Designing a minibinder for a Nocardia PE domain-containing protein

Target sequence: MNVDPVEMRELATTLRWRAGIVEGHQPLVKSTRDAARDGAEESQTFARIQETLEALDKIVRYHAEQMRVVATEIETAATAFETQDNANATSIEQAGPR

Starting binder: MSKKEKKKLKKLKKRYKKLEKFAESFLGNLLIAILTVLASGGDNDELSKLFLKASDRIIEYANSDNPLDIVDDPTVNEFVDAVKKALKNN

Co-folded model of the target and the binder:
Amino acid sequence: MNVDPVEMRELATTLRWRAGIVEGHQPLVKSTRDAARDGAEESQTFARIQETLEALDKIVRYHAEQMRVVATEIETAATAFETQDNANATSIEQAGPR
Amino acid sequence: MSKKEKKKLKKLKKRYKKLEKFAESFLGNLLIAILTVLASGGDNDELSKLFLKASDRIIEYANSDNPLDIVDDPTVNEFVDAVKKALKNN
Repeated sequence: MNVDPVEMRELATTLRWRAGIVEGHQPLVKSTRDAARDGAEESQTFARIQETLEALDKIVRYHAEQMRVVATEIETAATAFETQDNANATSIEQAGPR
Repeated sequence: MSKKEKKKLKKLKKRYKKLEKFAESFLGNLLIAILTVLASGGDNDELSKLFLKASDRIIEYANSDNPLDIVDDPTVNEFVDAVKKALKNN
């Protein structure tokens, strides 16, 4: 991650967009899970696979939420750097900018 | 940049890298591994045993405060690696 506020805000936007895509594709591999359920309902291994994929769905939802949290923190940091950068530029200009 | 701003940025970079590792490689490899066990119908005893252990860990992470720590779990990674080796050898 770069300290450039423009690049930081672009990254935050990308993270939010990816979070939305992840949420739109939940549950993971749903068609495959549904087809397998119809054909293999008596297998204990299959039942455990379904339980495991449901757990993984929860982790993926958490991942999407964290992408949004990190995006917000990146935006906050970008604003702070802009504020400090503007203050520094003003001080440099009065001291003889080049 | 202040010392405080450098520490905050470093923590943020660590969080971003974990998110990236999960999305770019870990999740896809794990899904392939699980689907490989599904396709075999559970007939491979070694992979089925590794899957059951990994499954317990996955469920534990899903219910934990730090679910994304799963990317570094040795039991889950052992299962994924074993399936990758099995697929390579045909």

All structures and outcomes here are computed rather than measured, so real binding may differ.

Problem: How does Glu5Val + Phe22Tyr, in the binder's first helix, compare with the starting design?

Solution: The mutant is predicted to bind more weakly. Val5 touches target Phe81 as Glu5 did. Phe22 lies against target Ile59, Val60 and His63, whereas Tyr22 loses Val60. A hydroxyl may suit this largely nonpolar patch poorly, though neither replacement is tested alone.

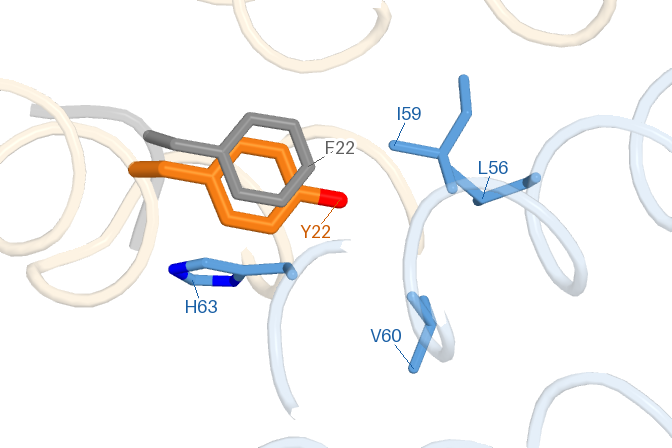
Phe22Tyr near target Ile59, Val60 and His63, with the old side chain gray, the new one orange and target residues blue. Throughout, dashed lines are the polar contacts of just the one model drawn; the text counts only contacts that most of the models share.

Problem: What does Tyr16Leu do in the same helix?

Solution: Predicted binding is essentially unchanged. Tyr16 reaches target Leu11 and Leu15, and the smaller leucine only Leu15. Keeping some nonpolar contact apparently suffices here. The starting design remains the incumbent, the best so far.

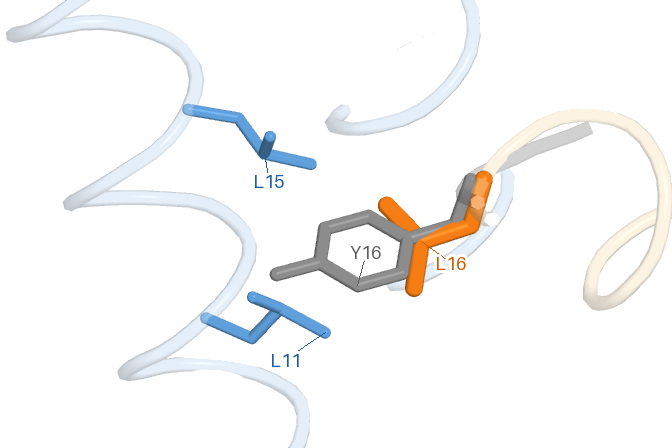
Tyr16Leu beside target Leu11 and Leu15.

Problem: How does Tyr61Leu, in the third helix, fare?

Solution: The calculation finds no real difference. Either side chain only grazes target Ile59, suggesting a peripheral position. Neighboring binder Ala62 loses target Lys58 without evident cost.

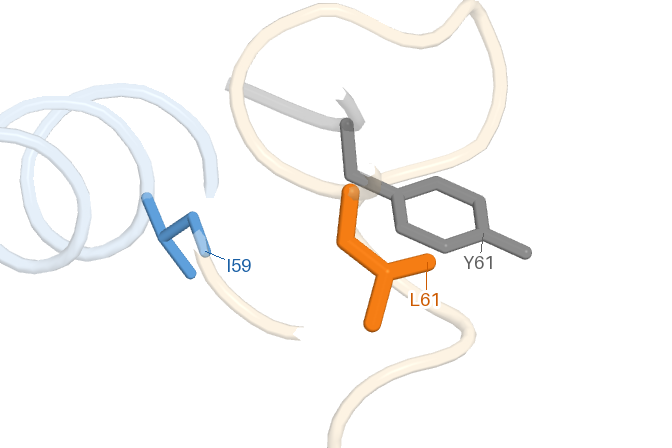
Tyr61Leu near target Ile59.

Problem: What follows from Tyr16Phe + Leu19His in the first helix?

Solution: The pair is computed to be unfavorable. Phe16 keeps target Leu15 but loses Leu11. Leu19 nestles among target His63, Gln66, Met67 and Val70; His19 still hydrogen-bonds to His63 but gives up Val70. A polar ring in a partly greasy site is a plausible, unisolated cause.

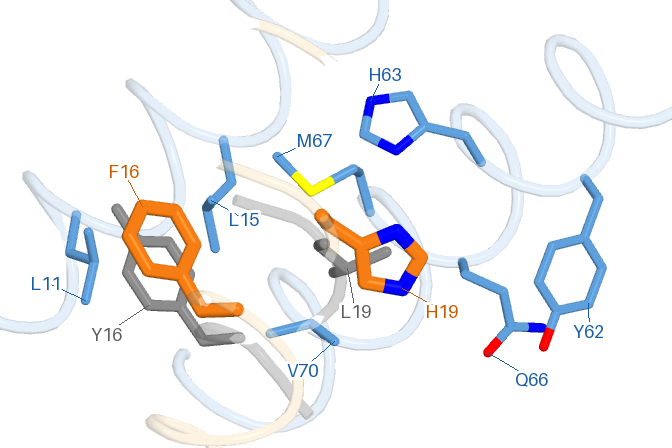
Tyr16Phe + Leu19His with target Leu11, Leu15, His63, Met67 and Val70.

Problem: What is the effect of Glu24Asp, also in the first helix?

Solution: This mutant is predicted to bind more tightly and becomes the incumbent. Glu24 has no lasting partner, but the shorter Asp24 forms a salt bridge with target Arg18. Binder Glu20 now pairs with that arginine too, while binder Tyr16 hydrogen-bonds to it and reaches target Ile74. The gain probably reflects this whole network.

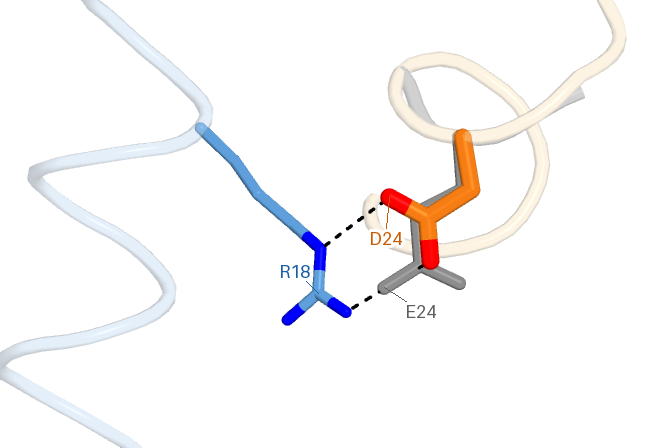
Glu24Asp beside target Arg18.

Problem: How does Leu31Tyr, in the second helix, compare with the incumbent?

Solution: The calculation disfavors it. Leu31 fits against target His25, Val29 and Leu56, of which tyrosine retains only Val29. Despite some new contacts elsewhere, binder Tyr16 loses target Arg18 and Ile74. The bulky ring seems to shift how the binder sits.

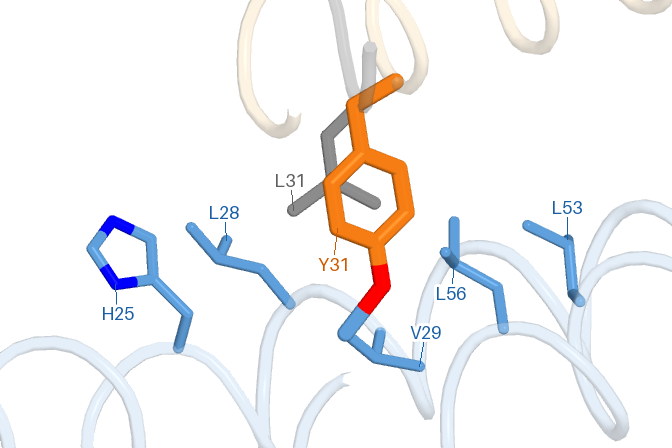
Leu31Tyr among target His25, Val29 and Leu56.

Problem: What happens with Glu20Lys + Leu35Trp, in the first and second helices?

Solution: Binding is predicted to be worse. Lys20 puts a positive charge where Glu20 paired with target Arg18, and both that bridge and binder Tyr16's bond to Arg18 disappear. Trp35 keeps target Thr32 but loses Leu28. Charge reversal, bulk or both could be responsible.

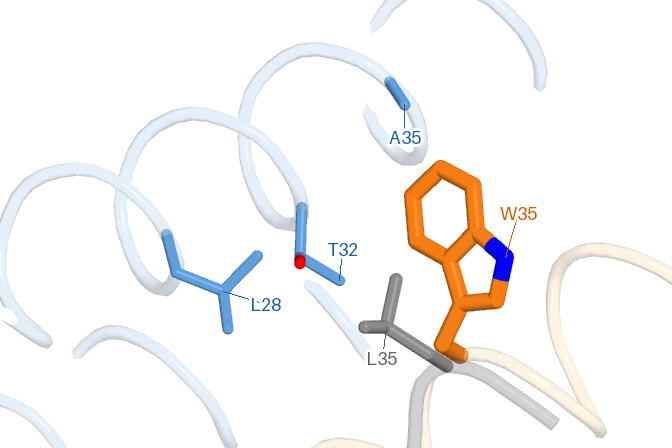
Leu35Trp near target Leu28, Thr32 and Ala35.

Problem: How does Met1His + Tyr61His, at the N-terminus and in the third helix, fare?

Solution: It is favored by the calculation and becomes the incumbent. Binder Met1 touches target Val3 and Phe81, while His1 finds no consistent partner in this model. His61 skims target Ile59 as tyrosine did. These contacts do not explain the gain.

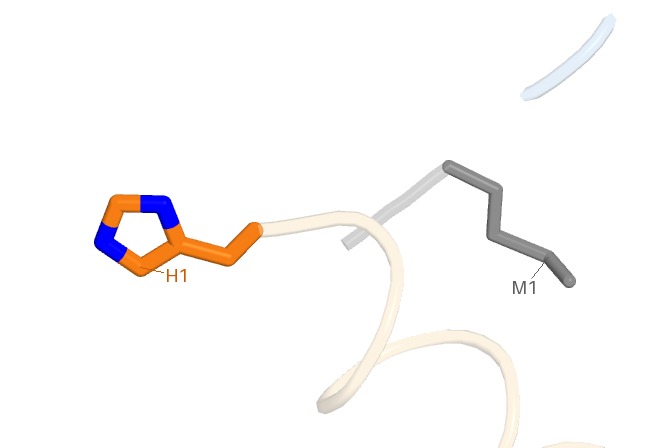
Met1His, with no target residue near enough to draw.

Problem: What does Leu38Phe + Pro67Lys do in the second and fourth helices?

Solution: The mutant is predicted to bind better, and both replacements carry forward. Phe38 keeps leucine's contacts with target Ala36, Phe46 and Ile49 and adds Ala35, perhaps filling this hydrophobic hollow more fully. Lys67 meets target Tyr62 as proline did, and binder Ser55 gains a hydrogen bond to target Arg48. The credit cannot be divided.

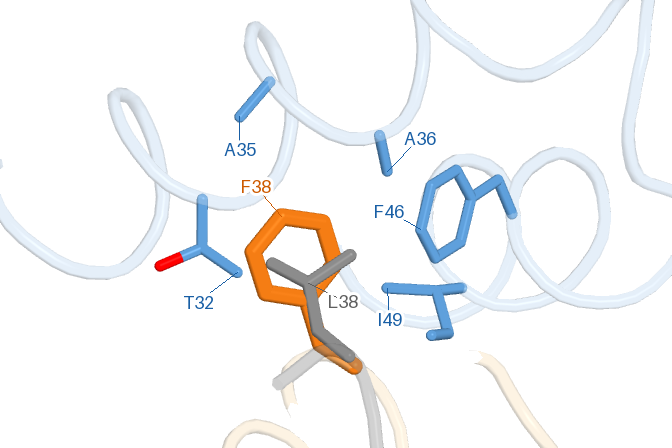
Leu38Phe among target Ala35, Ala36, Phe46 and Ile49.

Problem: What comes of Leu12Met + Arg15His in the first helix?

Solution: Weaker binding is predicted. Met12 preserves contact with target Glu73 and Ile74 and adds target Met1. His15 keeps the hydrogen bond to target Gln66 but loses arginine's salt bridge to Glu73. Histidine is shorter and mostly uncharged, making that loss the likelier cause.

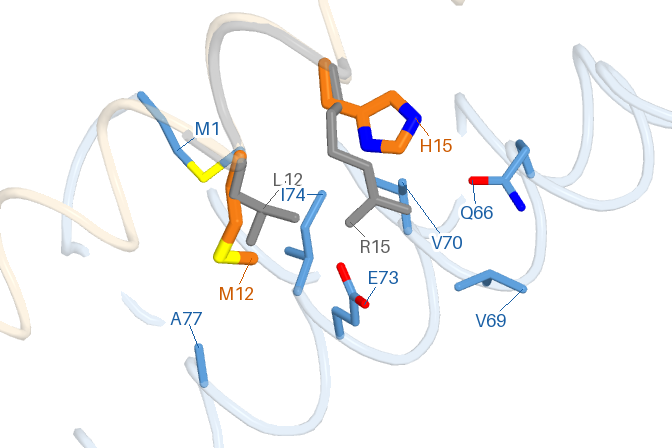
Leu12Met + Arg15His with target Met1, Gln66, Glu73 and Ile74.

Problem: How does Gly41Arg, in the loop after the second helix, fare?

Solution: The calculation is indifferent. Arginine rests against target Phe46, which glycine hardly reaches, but this added contact brings no computed benefit. Gly41 stays.

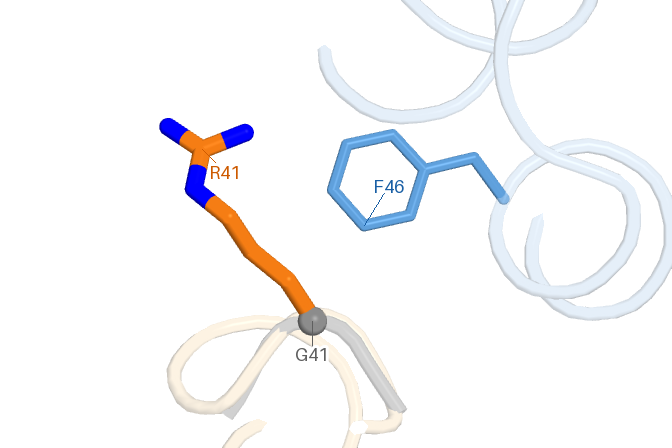
Gly41Arg beside target Phe46.

Problem: What is the effect of Leu12Lys in the first helix?

Solution: It is computed to be unfavorable. Leu12 lies against target Glu73 and Ile74, whereas lysine merely brushes Glu73 and forms no salt bridge. Binder Tyr16 also loses target Leu11 and Arg18. Nonpolar packing appears to matter more here than complementary charge.

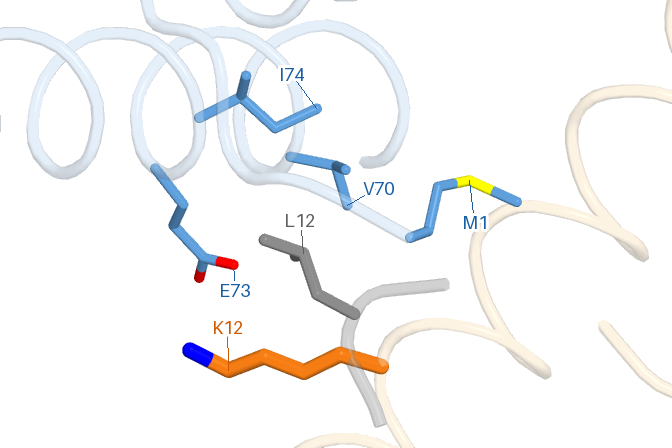
Leu12Lys near target Glu73 and Ile74.

Problem: What does Ile59Val + Ala62Asn do in the third helix?

Solution: Predicted binding stays about level, and neither is kept. The shorter Val59 holds target Glu51 but loses Ala55. Asn62 meets target Ala55, Lys58 and Ile59 just as alanine did, suggesting room for a modest polar group.

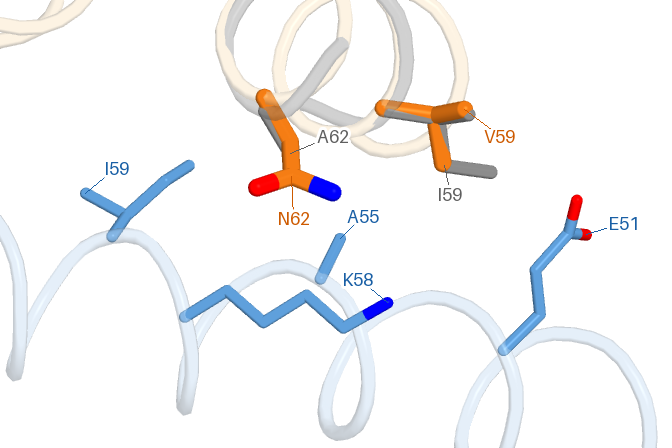
Ile59Val + Ala62Asn with target Glu51, Ala55, Lys58 and Ile59.

Problem: How does Glu5Asp, early in the first helix, compare?

Solution: The computed effect is neutral. Glu5 by now only grazes target Phe81, so the shorter aspartate, which has no regular partner, gives up little.

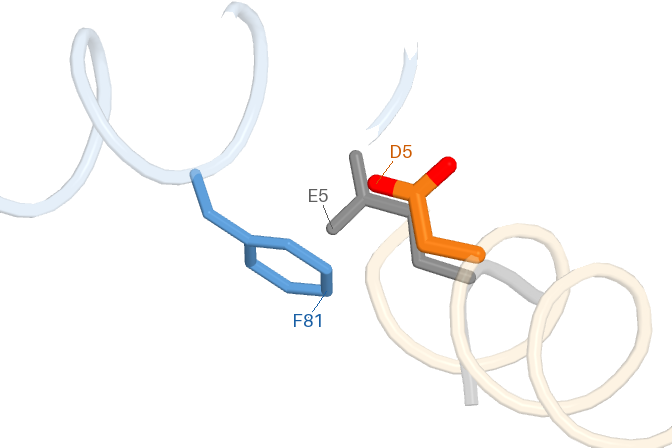
Glu5Asp near target Phe81.

Problem: What follows from Leu31Asn + Ile70His in the second and fourth helices?

Solution: The mutant is predicted to bind much more weakly. Asn31 trades target His25, Val29 and Leu56 for Leu28, and binder Tyr16 loses its hydrogen bonds to target Arg18 and the Leu11 backbone. His70 retains isoleucine's contact with target Ile59. Removing leucine's hydrophobic fit probably hurts, though His70 may contribute.

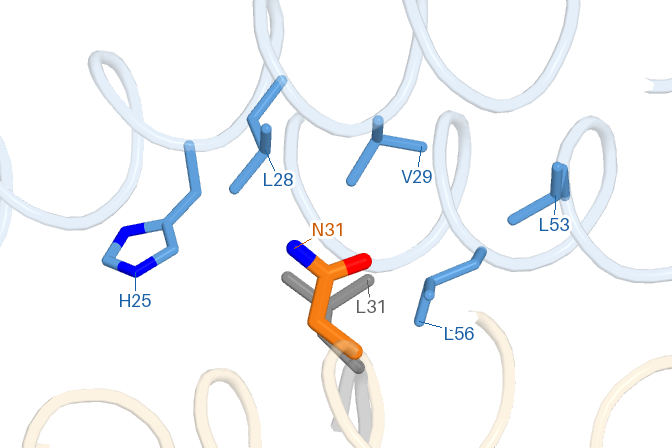
Leu31Asn among target His25, Leu28, Val29 and Leu56.

Problem: How does His1Val + Lys67Tyr, at the N-terminus and in the fourth helix, fare?

Solution: The calculation strongly disfavors it. His1, which touches target Phe81 in the current incumbent, gives way to a valine touching target Val3. Tyr67 keeps target Tyr62, adds Ile59 and hydrogen-bonds to His63. Meanwhile binder Arg15, Tyr16 and Leu19 lose contacts with target Val70, Leu11 and Leu15, respectively. Local gains may come at the first helix's expense.

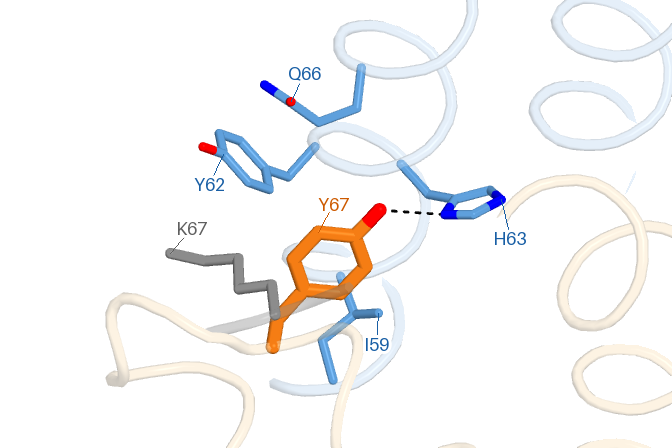
Lys67Tyr with target Ile59, Tyr62 and His63.

Problem: What happens with Leu9Val + Leu12Met in the first helix?

Solution: Little changes in predicted binding, so the incumbent stands. Val9 loses leucine's contacts with target Met1 and Phe81, while Met12 keeps target Glu73 and Ile74. Methionine's apparent tolerance supports suspecting Arg15His in the earlier pairing.

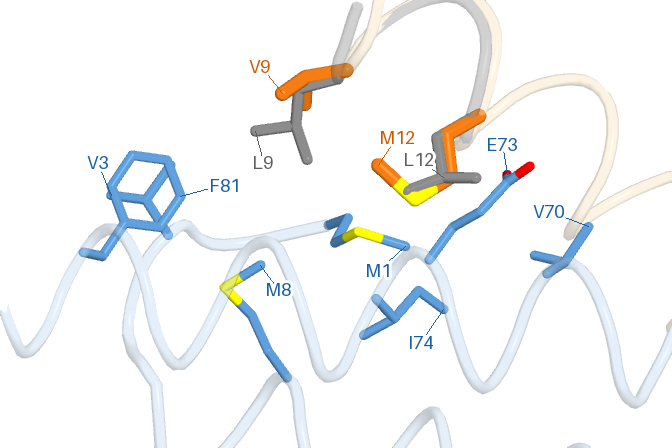
Leu9Val + Leu12Met with target Met1, Glu73, Ile74 and Phe81.

Problem: What does Leu30Met + Ile59Ser do in the second and third helices?

Solution: The calculation rates it about equal, and neither is kept. Met30 covers target Leu56 as leucine did. Ser59 loses target Glu51 and scarcely reaches Ala55, again suggesting that binder position 59 contributes little.

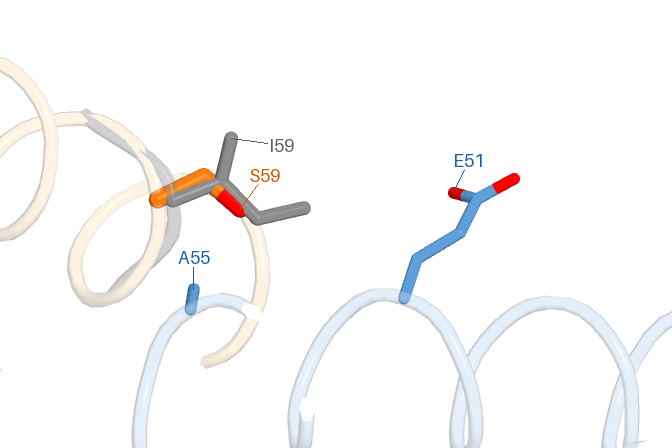
Ile59Ser near target Glu51 and Ala55.

The best design carries Met1His + Glu24Asp + Leu38Phe + Tyr61His + Pro67Lys. It is predicted to bind much more tightly than the start, with a confidently modelled interface.

Final binder: HSKKEKKKLKKLKKRYKKLEKFADSFLGNLLIAILTVFASGGDNDELSKLFLKASDRIIEHANSDNKLDIVDDPTVNEFVDAVKKALKNN

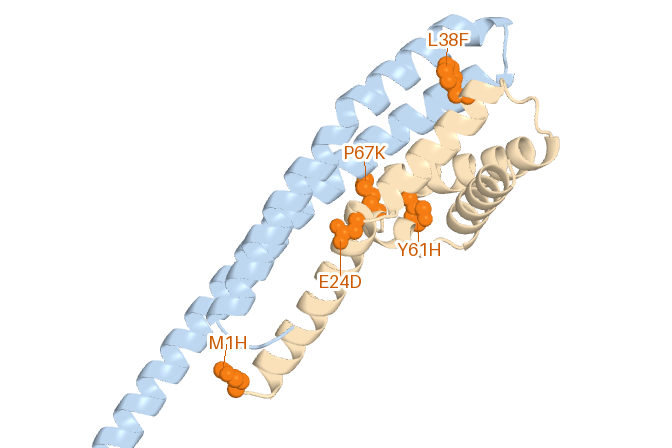
The final complex, with the target pale blue, the binder pale orange and side chains that differ from the start as orange spheres.

The predictions favor a broad hydrophobic face. Binder position 12 suits leucine or methionine against target Ile74, Leu19 covers target Met67 and Val70, Phe22 covers target Ile59 and Val60, and Leu31 fits target Val29 and Leu56. Phenylalanine at binder 38, beside target Phe46 and Ile49, belongs to a favored pair.

They also favor matched charges: binder Glu20 and Asp24, supported by Tyr16, around target Arg18, and binder Arg15 opposite target Glu73. Binder Asp56 pairs with target Arg48 but is never varied. Binder positions 5, 41, 59 and 61 appear permissive.

In the binder, the calculation argues against Lys12 and Tyr31 and, less certainly because they come in pairs, against polar replacements at 19, 22 and 31, losing the charges at 15 and 20, and large aromatics at 35 and 67. New contacts do not reliably help, and several disfavored mutants loosen binder Tyr16's hold on the target.